# Tuning a helical minibinder against a tail tape measure protein

The target was a tail tape measure protein from a Calditrichota bacterium, or possibly one domain of it.

Target sequence: MGTGMPDPKTIVDSVADGALEVAEAPARVAKNVADVCSIFASEVQGNMETVKGHLPDDPAVLPDVAVKAVGQTVHAGIGIFEGVGKGIMDTVAGVKNQIRRVTG

The site was a long, largely helical surface rich in alanine and valine, with a few aromatic and charged residues. The 90-residue minibinder lay against it with two helices.

Starting binder: SLARKAQAVADYAAEAVRDAERLRDDVIGDWIDLTGAILRIFAREAGDPDRLLRNWDNALQNFKAKANRSLENFTRKYERLKRELFAKLA

The two are predicted to dock like this:
């Protein structure tokens, strides 16, 4: 017999599993964003400590840190974009899987 | 009915995607604002190290507060919407 027609229990289980996948997705997105923001803030704090350790004696530290900060900002922006995008795509895949489970 | 419950899940998911994209855009905007603030601080206050570091810290704290507010608002909304979704599924 294969699985040509799902029984009612399979349908109920698929809806429940899909609901759980969807219900938890926003928390995963928020965690991804929070993690990237935390890392970025820590990097900025480290840059401030670097500048504090060299001023006023070495003003060349400012352009050096500015270049580093731009790179860190670019990397953090990419991380946010990827973290949200992945969270969305994983949710879509989970929902599609549960729809396929009941529709064939 | 099962169809109405599946639609409720789909509606929740569609709103969650829109809000996640808004969260992304808001935090990226906060990032761009912080970077601009830092560059202006360096350009304007290079001759006053104590003021430079103070204003930089203020800009960082402002970024942290804005990003945290966006994350808290998003999280609080979806804690509520999750409860409402499960009530519809009951």
């Amino acid at each position: 017999m294969g699985t040509g027609m799902p029984d009612p229990k399979t349908i109920v289980d698929s809806v429940a599993d899909g609901a759980l996948e969807v219900a938890e997705a926003p928390a995963r997105v928020a965690k991804n964003v929070a993690d990237v923001c935390s890392i970025f803030a820590s990097e900025v704090q480290g840059n401030m400590e670097t500048v504090k350790g060299h001023l006023p004696d070495d003003p060349a530290v400012l352009p050096d840190v500015a270049v580093k900060a731009v790179g860190q900002t670019v990397h953090a922006g990419i991380g946010i974009f990827e973290g949200v995008g992945k969270g969305i795509m994983d949710t879509v895949a989970g929902v599609k899987n549960q729809i396929r489970r009941v529709t064939g | 009915s099962l169809a109405r419950k599946a639609q409720a899940v789909a509606d929740y998911a569609a709103e969650a995607v829109r809000d996640a994209e808004r969260l992304r855009d808001d935090v990226i905007g906060d990032w761009i604002d912080l970077t601009g603030a830092i560059l202006r601080i360096f350009a304007r206050e290079a001759g006053d190290p104590d003021r430079l570091l103070r204003n930089w810290d203020n800009a960082l704290q402002n970024f942290k507060a804005k990003a945290n507010r966006s994350l808290e608002n998003f999280t609080r909304k979806y804690e509520r919407l999750k409860r409402e979704l499960f009530a519809k599924l009951a």

All structures and changes in binding described here were computed, and none was measured. Mutations always refer to the binder, and target residues are identified as such.

## Round 1: K82L

K82L, in helix 2, made the design far less likely to bind, by the model. The lysine had rested against target A23 and formed a salt bridge with target E24. Leucine cannot pair with that charge, which may explain why the variant could not be placed reliably. The starting design remained the current lead.

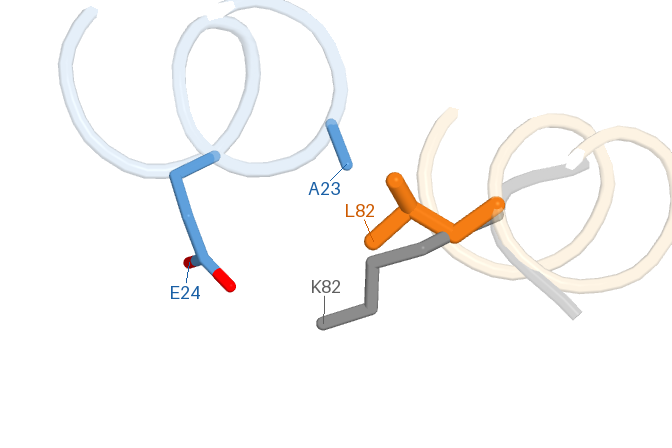
K82L overlaid on the earlier pose near target A23 and E24, with the old side chain gray, the new one orange and target residues blue. Here and below, any dashes link polar atoms that lie close in one sampled model; the text follows the consensus of the predictions, so the two can differ.

## Round 2: A16F and L53F

With A16F and L53F, predicted affinity was higher. In helix 1, alanine had only grazed target P26, whereas F16 reached A25, P26 and V29, plausibly filling vacant hydrophobic space. In helix 2, F53 kept the leucine's target partners, V51 and K52. This round alone could not apportion credit, and both mutations entered the current lead.

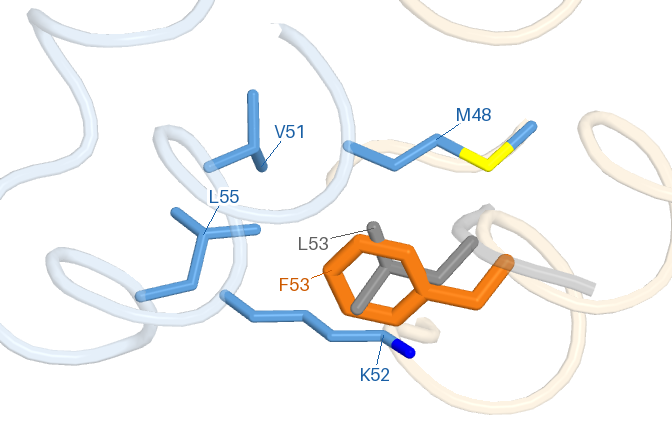
L53F beside target M48, V51, K52 and L55.

## Round 3: V9F and F53D

Predicted affinity fell sharply with V9F and F53D, and the pair was dropped. F9, in helix 1, kept target A19 and V22 and added V95 and Q98. D53 formed a salt bridge with target K52 but lost V51. Crowding by the ring or a charge beside hydrophobic surface could have been responsible.

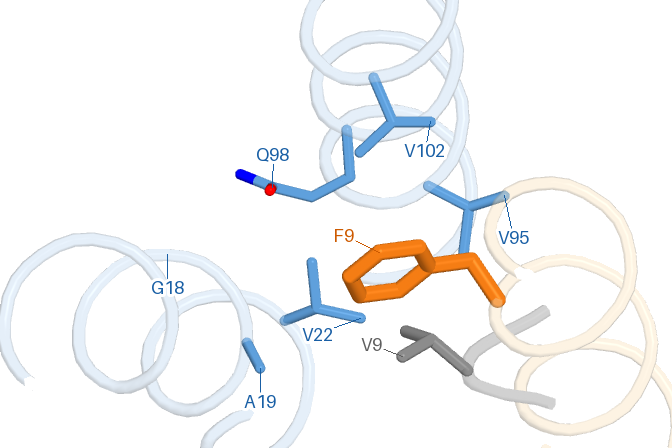
V9F among target G18, A19, V22, V95, Q98 and V102.

## Round 4: E21L

E21L left predicted affinity about the same and was not kept. Leucine settled against target I88, which the helix 1 glutamate had only brushed, but this added hydrophobic contact apparently counted for little.

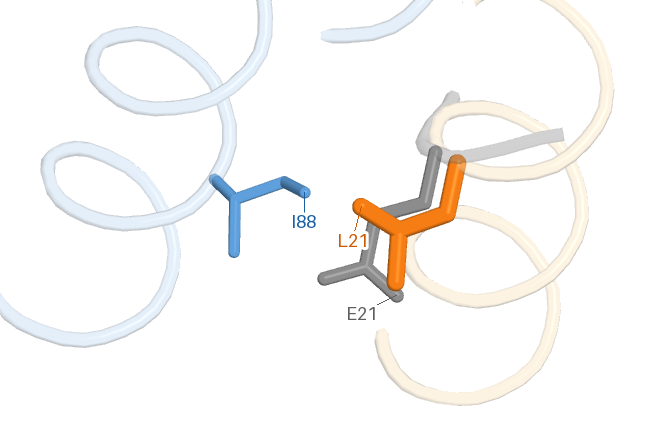
E21L next to target I88.

## Round 5: Y78H

The Y78H variant was about as likely to bind as the current lead, by the model. Histidine preserved the helix 2 ring contact with target P26, although binder Y12 lost its hydrogen bond to the backbone of target A23. Tyrosine stayed.

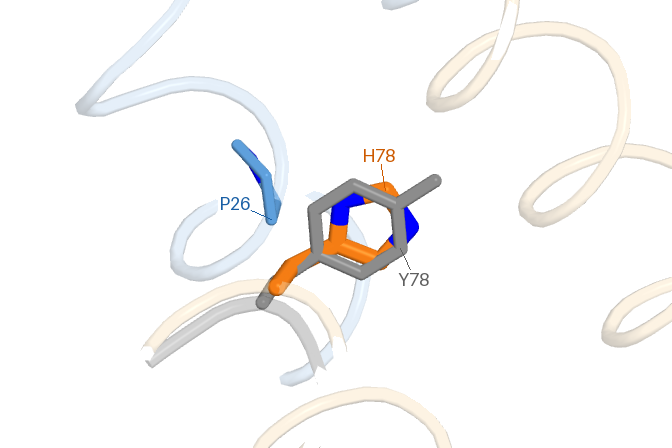
Y78H next to target P26.

## Round 6: F42Y and F74E

Together, F42Y and F74E gave a much lower predicted affinity and were discarded. Late in helix 1, F42 had touched target L62, V65 and A66, but tyrosine retained only L62. In helix 2, F74 had covered target P26 and A30, while glutamate found no stable partner. Either the hydroxyl or the charge may have suited these nonpolar patches poorly.

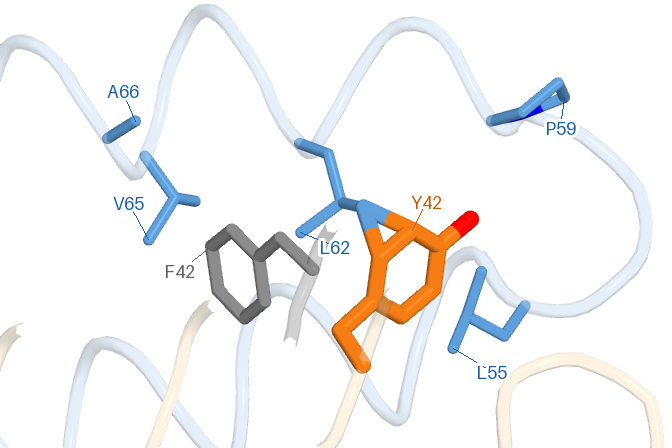
F42Y with target L55, P59, L62, V65 and A66.

## Round 7: E21S

E21S made no appreciable difference to predicted affinity. Serine, like glutamate, only skimmed target I88. With leucine also tolerated, position 21 seemed to contribute little, and the current lead kept E21.

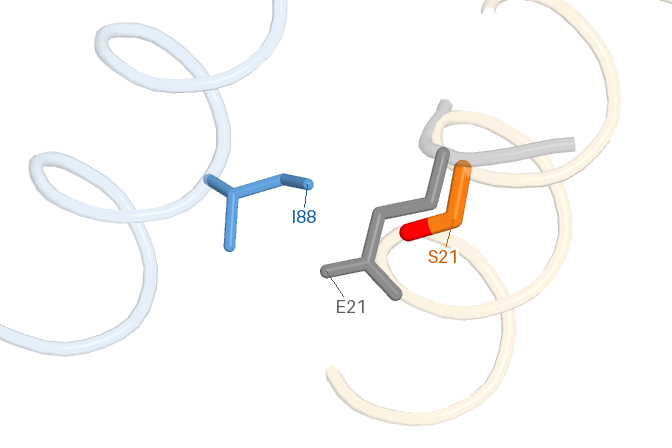
E21S beside target I88.

## Round 8: V17T and F53L

Combining V17T with F53L left the design about equally likely to bind, by the model. In helix 1, the similarly shaped but more polar threonine held target I88 and lost V92. L53 held target K52 and lost V51. Neither mutation was carried forward.

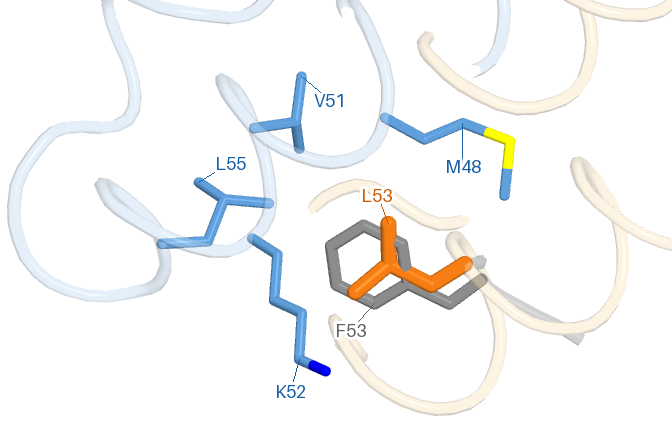
F53L near target M48, V51, K52 and L55.

## Round 9: L23A and F86Y

L23A with F86Y made binding far less likely, by the model, and both were set aside. Shortening L23 in helix 1 removed its contact with target V33. Y86, in helix 2, kept target L20 and A23 and added a hydrogen bond to E24. A cavity left by alanine or a poorly accommodated hydroxyl might explain the drop, but neither mutation was tested alone.

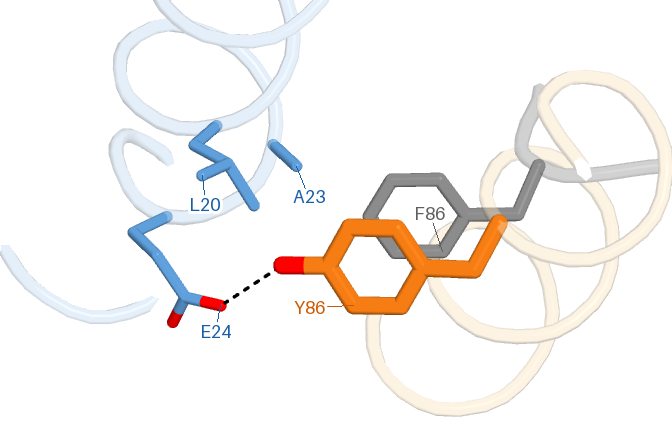
F86Y with target L20, A23 and E24.

## Round 10: V9S

Predicted affinity held steady with V9S. Valine had sat against target A19 and V22, which serine only lightly touched, so that packing appeared dispensable. The current lead was unchanged.

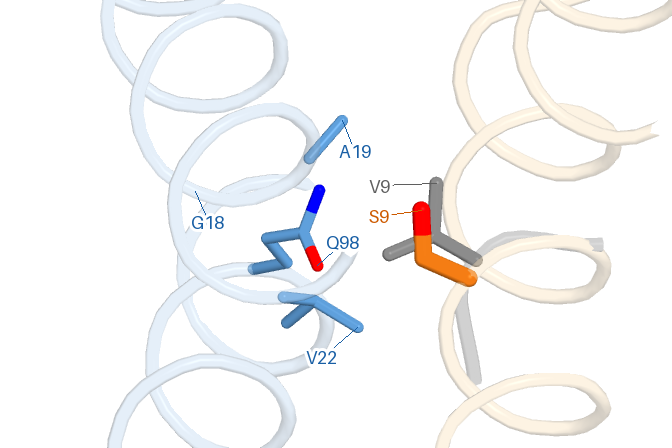
V9S near target G18, A19, V22 and Q98.

## Round 11: F53L

On its own, F53L left predicted affinity essentially level and was not adopted. Leucine contacted target V51 and K52, as phenylalanine had, and also M48. Since undoing L53F cost nothing evident, A16F was the likely source of the gain in round 2.

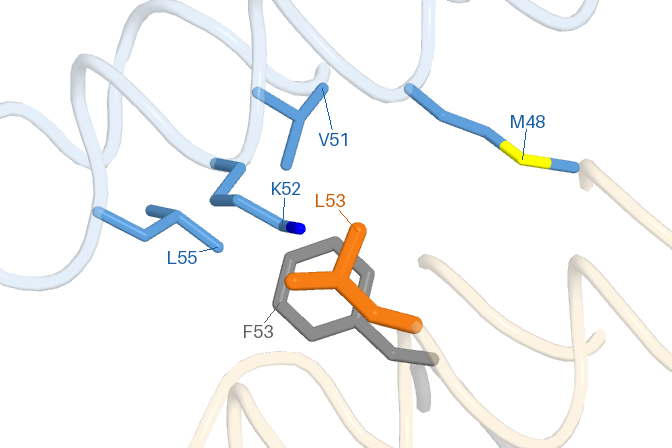
F53L alongside target M48, V51, K52 and L55.

## Round 12: W31L

W31L raised predicted affinity substantially and joined the current lead. Midway along helix 1, tryptophan had contacted target V36, C37, F40, A76, G77 and I80, whereas leucine touched only F40 and A76. Nearby, binder V27 gained contact with target I80 and binder T35 with target T73, though binder L23 lost target V33. The bulky indole may have propped the helices apart, with leucine allowing a better fit.

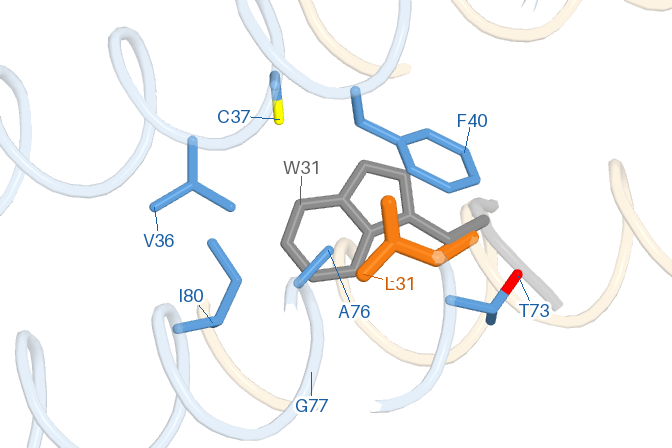
W31L among target V36, C37, F40, T73, A76, G77 and I80.

## Round 13: L39M and F74V

With L39M and F74V, the design was about as likely to bind as before, by the model, and neither was kept. M39, in helix 1, preserved the contact with target A66, while V74 lost target P26 and A30. This suggested that losing the F74 contacts did not alone explain round 6, leaving the glutamate's charge or F42Y as candidates.

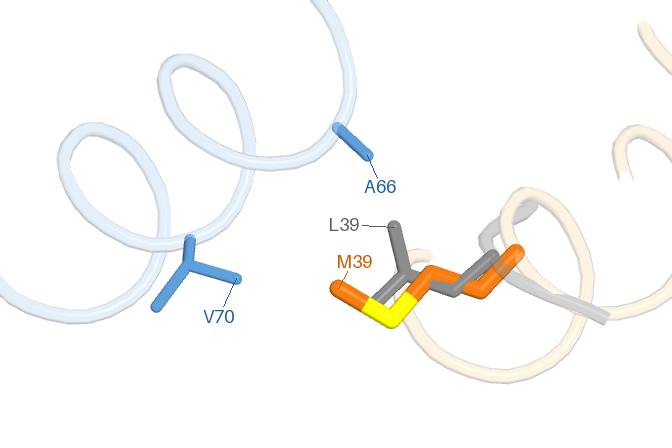
L39M beside target A66 and V70.

## Round 14: F86L

F86L produced no real shift in predicted affinity. The contact moved from target A23 to L20, so this end of helix 2 seemed to accept either hydrophobic side chain. F86 was retained.

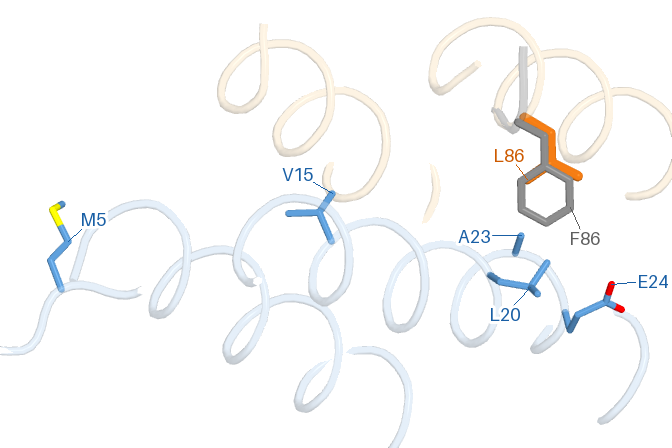
F86L with target M5, V15, L20, A23 and E24.

## Round 15: L31I

After L31I, predicted affinity was comparable to that of the current lead, which kept leucine. Isoleucine maintained target F40 and A76 and added T73, consistent with a preference here for a medium-sized aliphatic side chain.

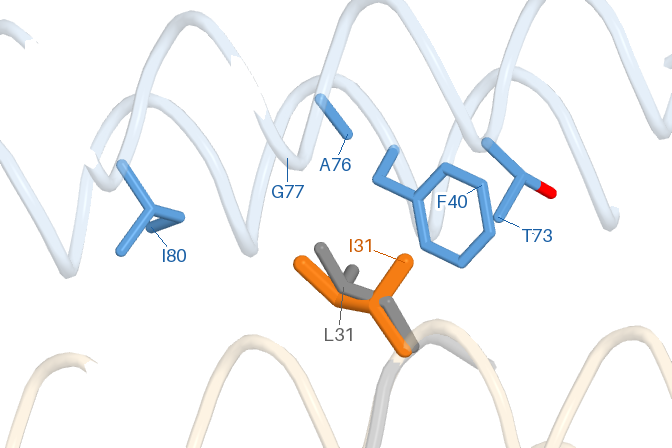
L31I among target F40, T73, A76, G77 and I80.

## Round 16: F63M and L71F

The helix 2 pair F63M and L71F left the modelled likelihood of binding much the same and was not adopted. M63 kept target F40 but lost C37. F71 picked up target C37, kept V33 and A34, and lost A30. The larger ring may have compensated for the slimmer methionine.

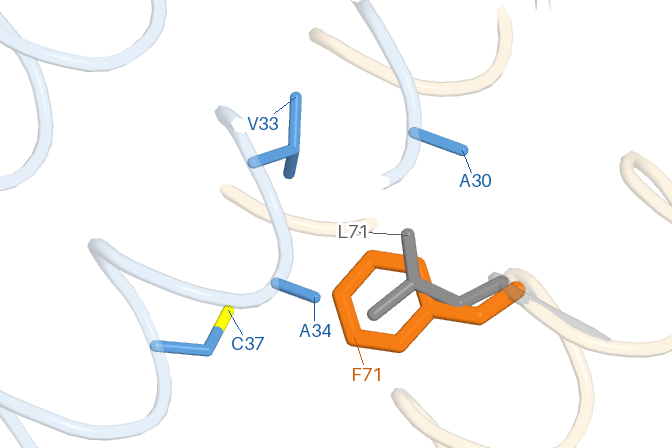
L71F near target A30, V33, A34 and C37.

## Round 17: I28A

Predicted affinity was little changed by I28A, which was not kept. In helix 1, isoleucine had lain against target G77 and I80, while alanine merely grazed F81. The contacts did not explain why this loss was tolerated.

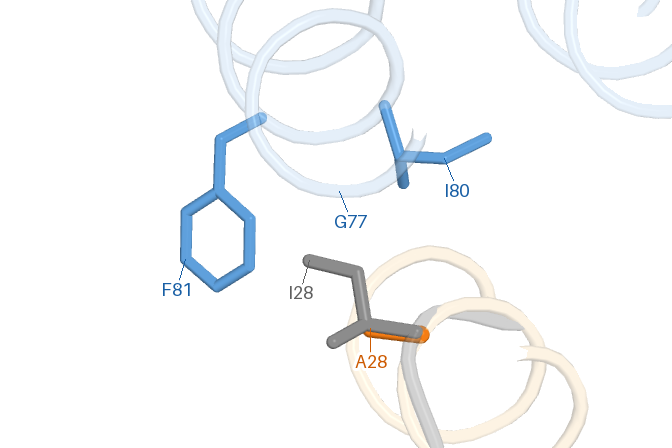
I28A beside target G77, I80 and F81.

## The resulting design

The best design came from round 12 and carried A16F, L53F and W31L. Its predicted affinity was far higher than at the start, and its interface was modelled with confidence.

Final binder: SLARKAQAVADYAAEFVRDAERLRDDVIGDLIDLTGAILRIFAREAGDPDRLFRNWDNALQNFKAKANRSLENFTRKYERLKRELFAKLA

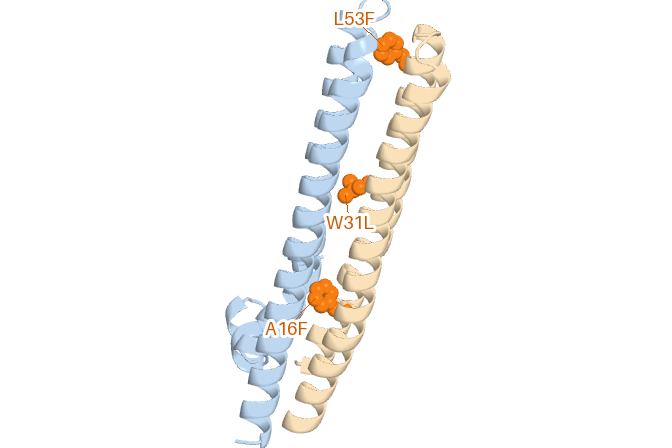
The final complex, with the target pale blue, the binder pale orange and side chains that differ from the start as orange spheres.

## What this target wants

The predictions favored well-fitted hydrophobic side chains along both helices, with a charged anchor. The clearest preferences were leucine or isoleucine rather than tryptophan at binder position 31, facing target F40 and A76, and lysine rather than leucine at 82, opposite target E24. Phenylalanine at 16, over target A25, P26 and V29, was probably also beneficial.

Binder Y12, R24, T35, W56 and L60 also carried the modelled interface but were never varied. Binder positions 9, 21, 28, 78 and 86 tolerated smaller side chains, and 53 accepted leucine or phenylalanine.

The combinations to avoid, by the model, were V9F with F53D, F42Y with F74E, and L23A with F86Y, though the individual culprits remained uncertain. A new salt bridge or hydrogen bond did not rescue the variants that gained one, and the predictions favored fit over sheer extent of contact.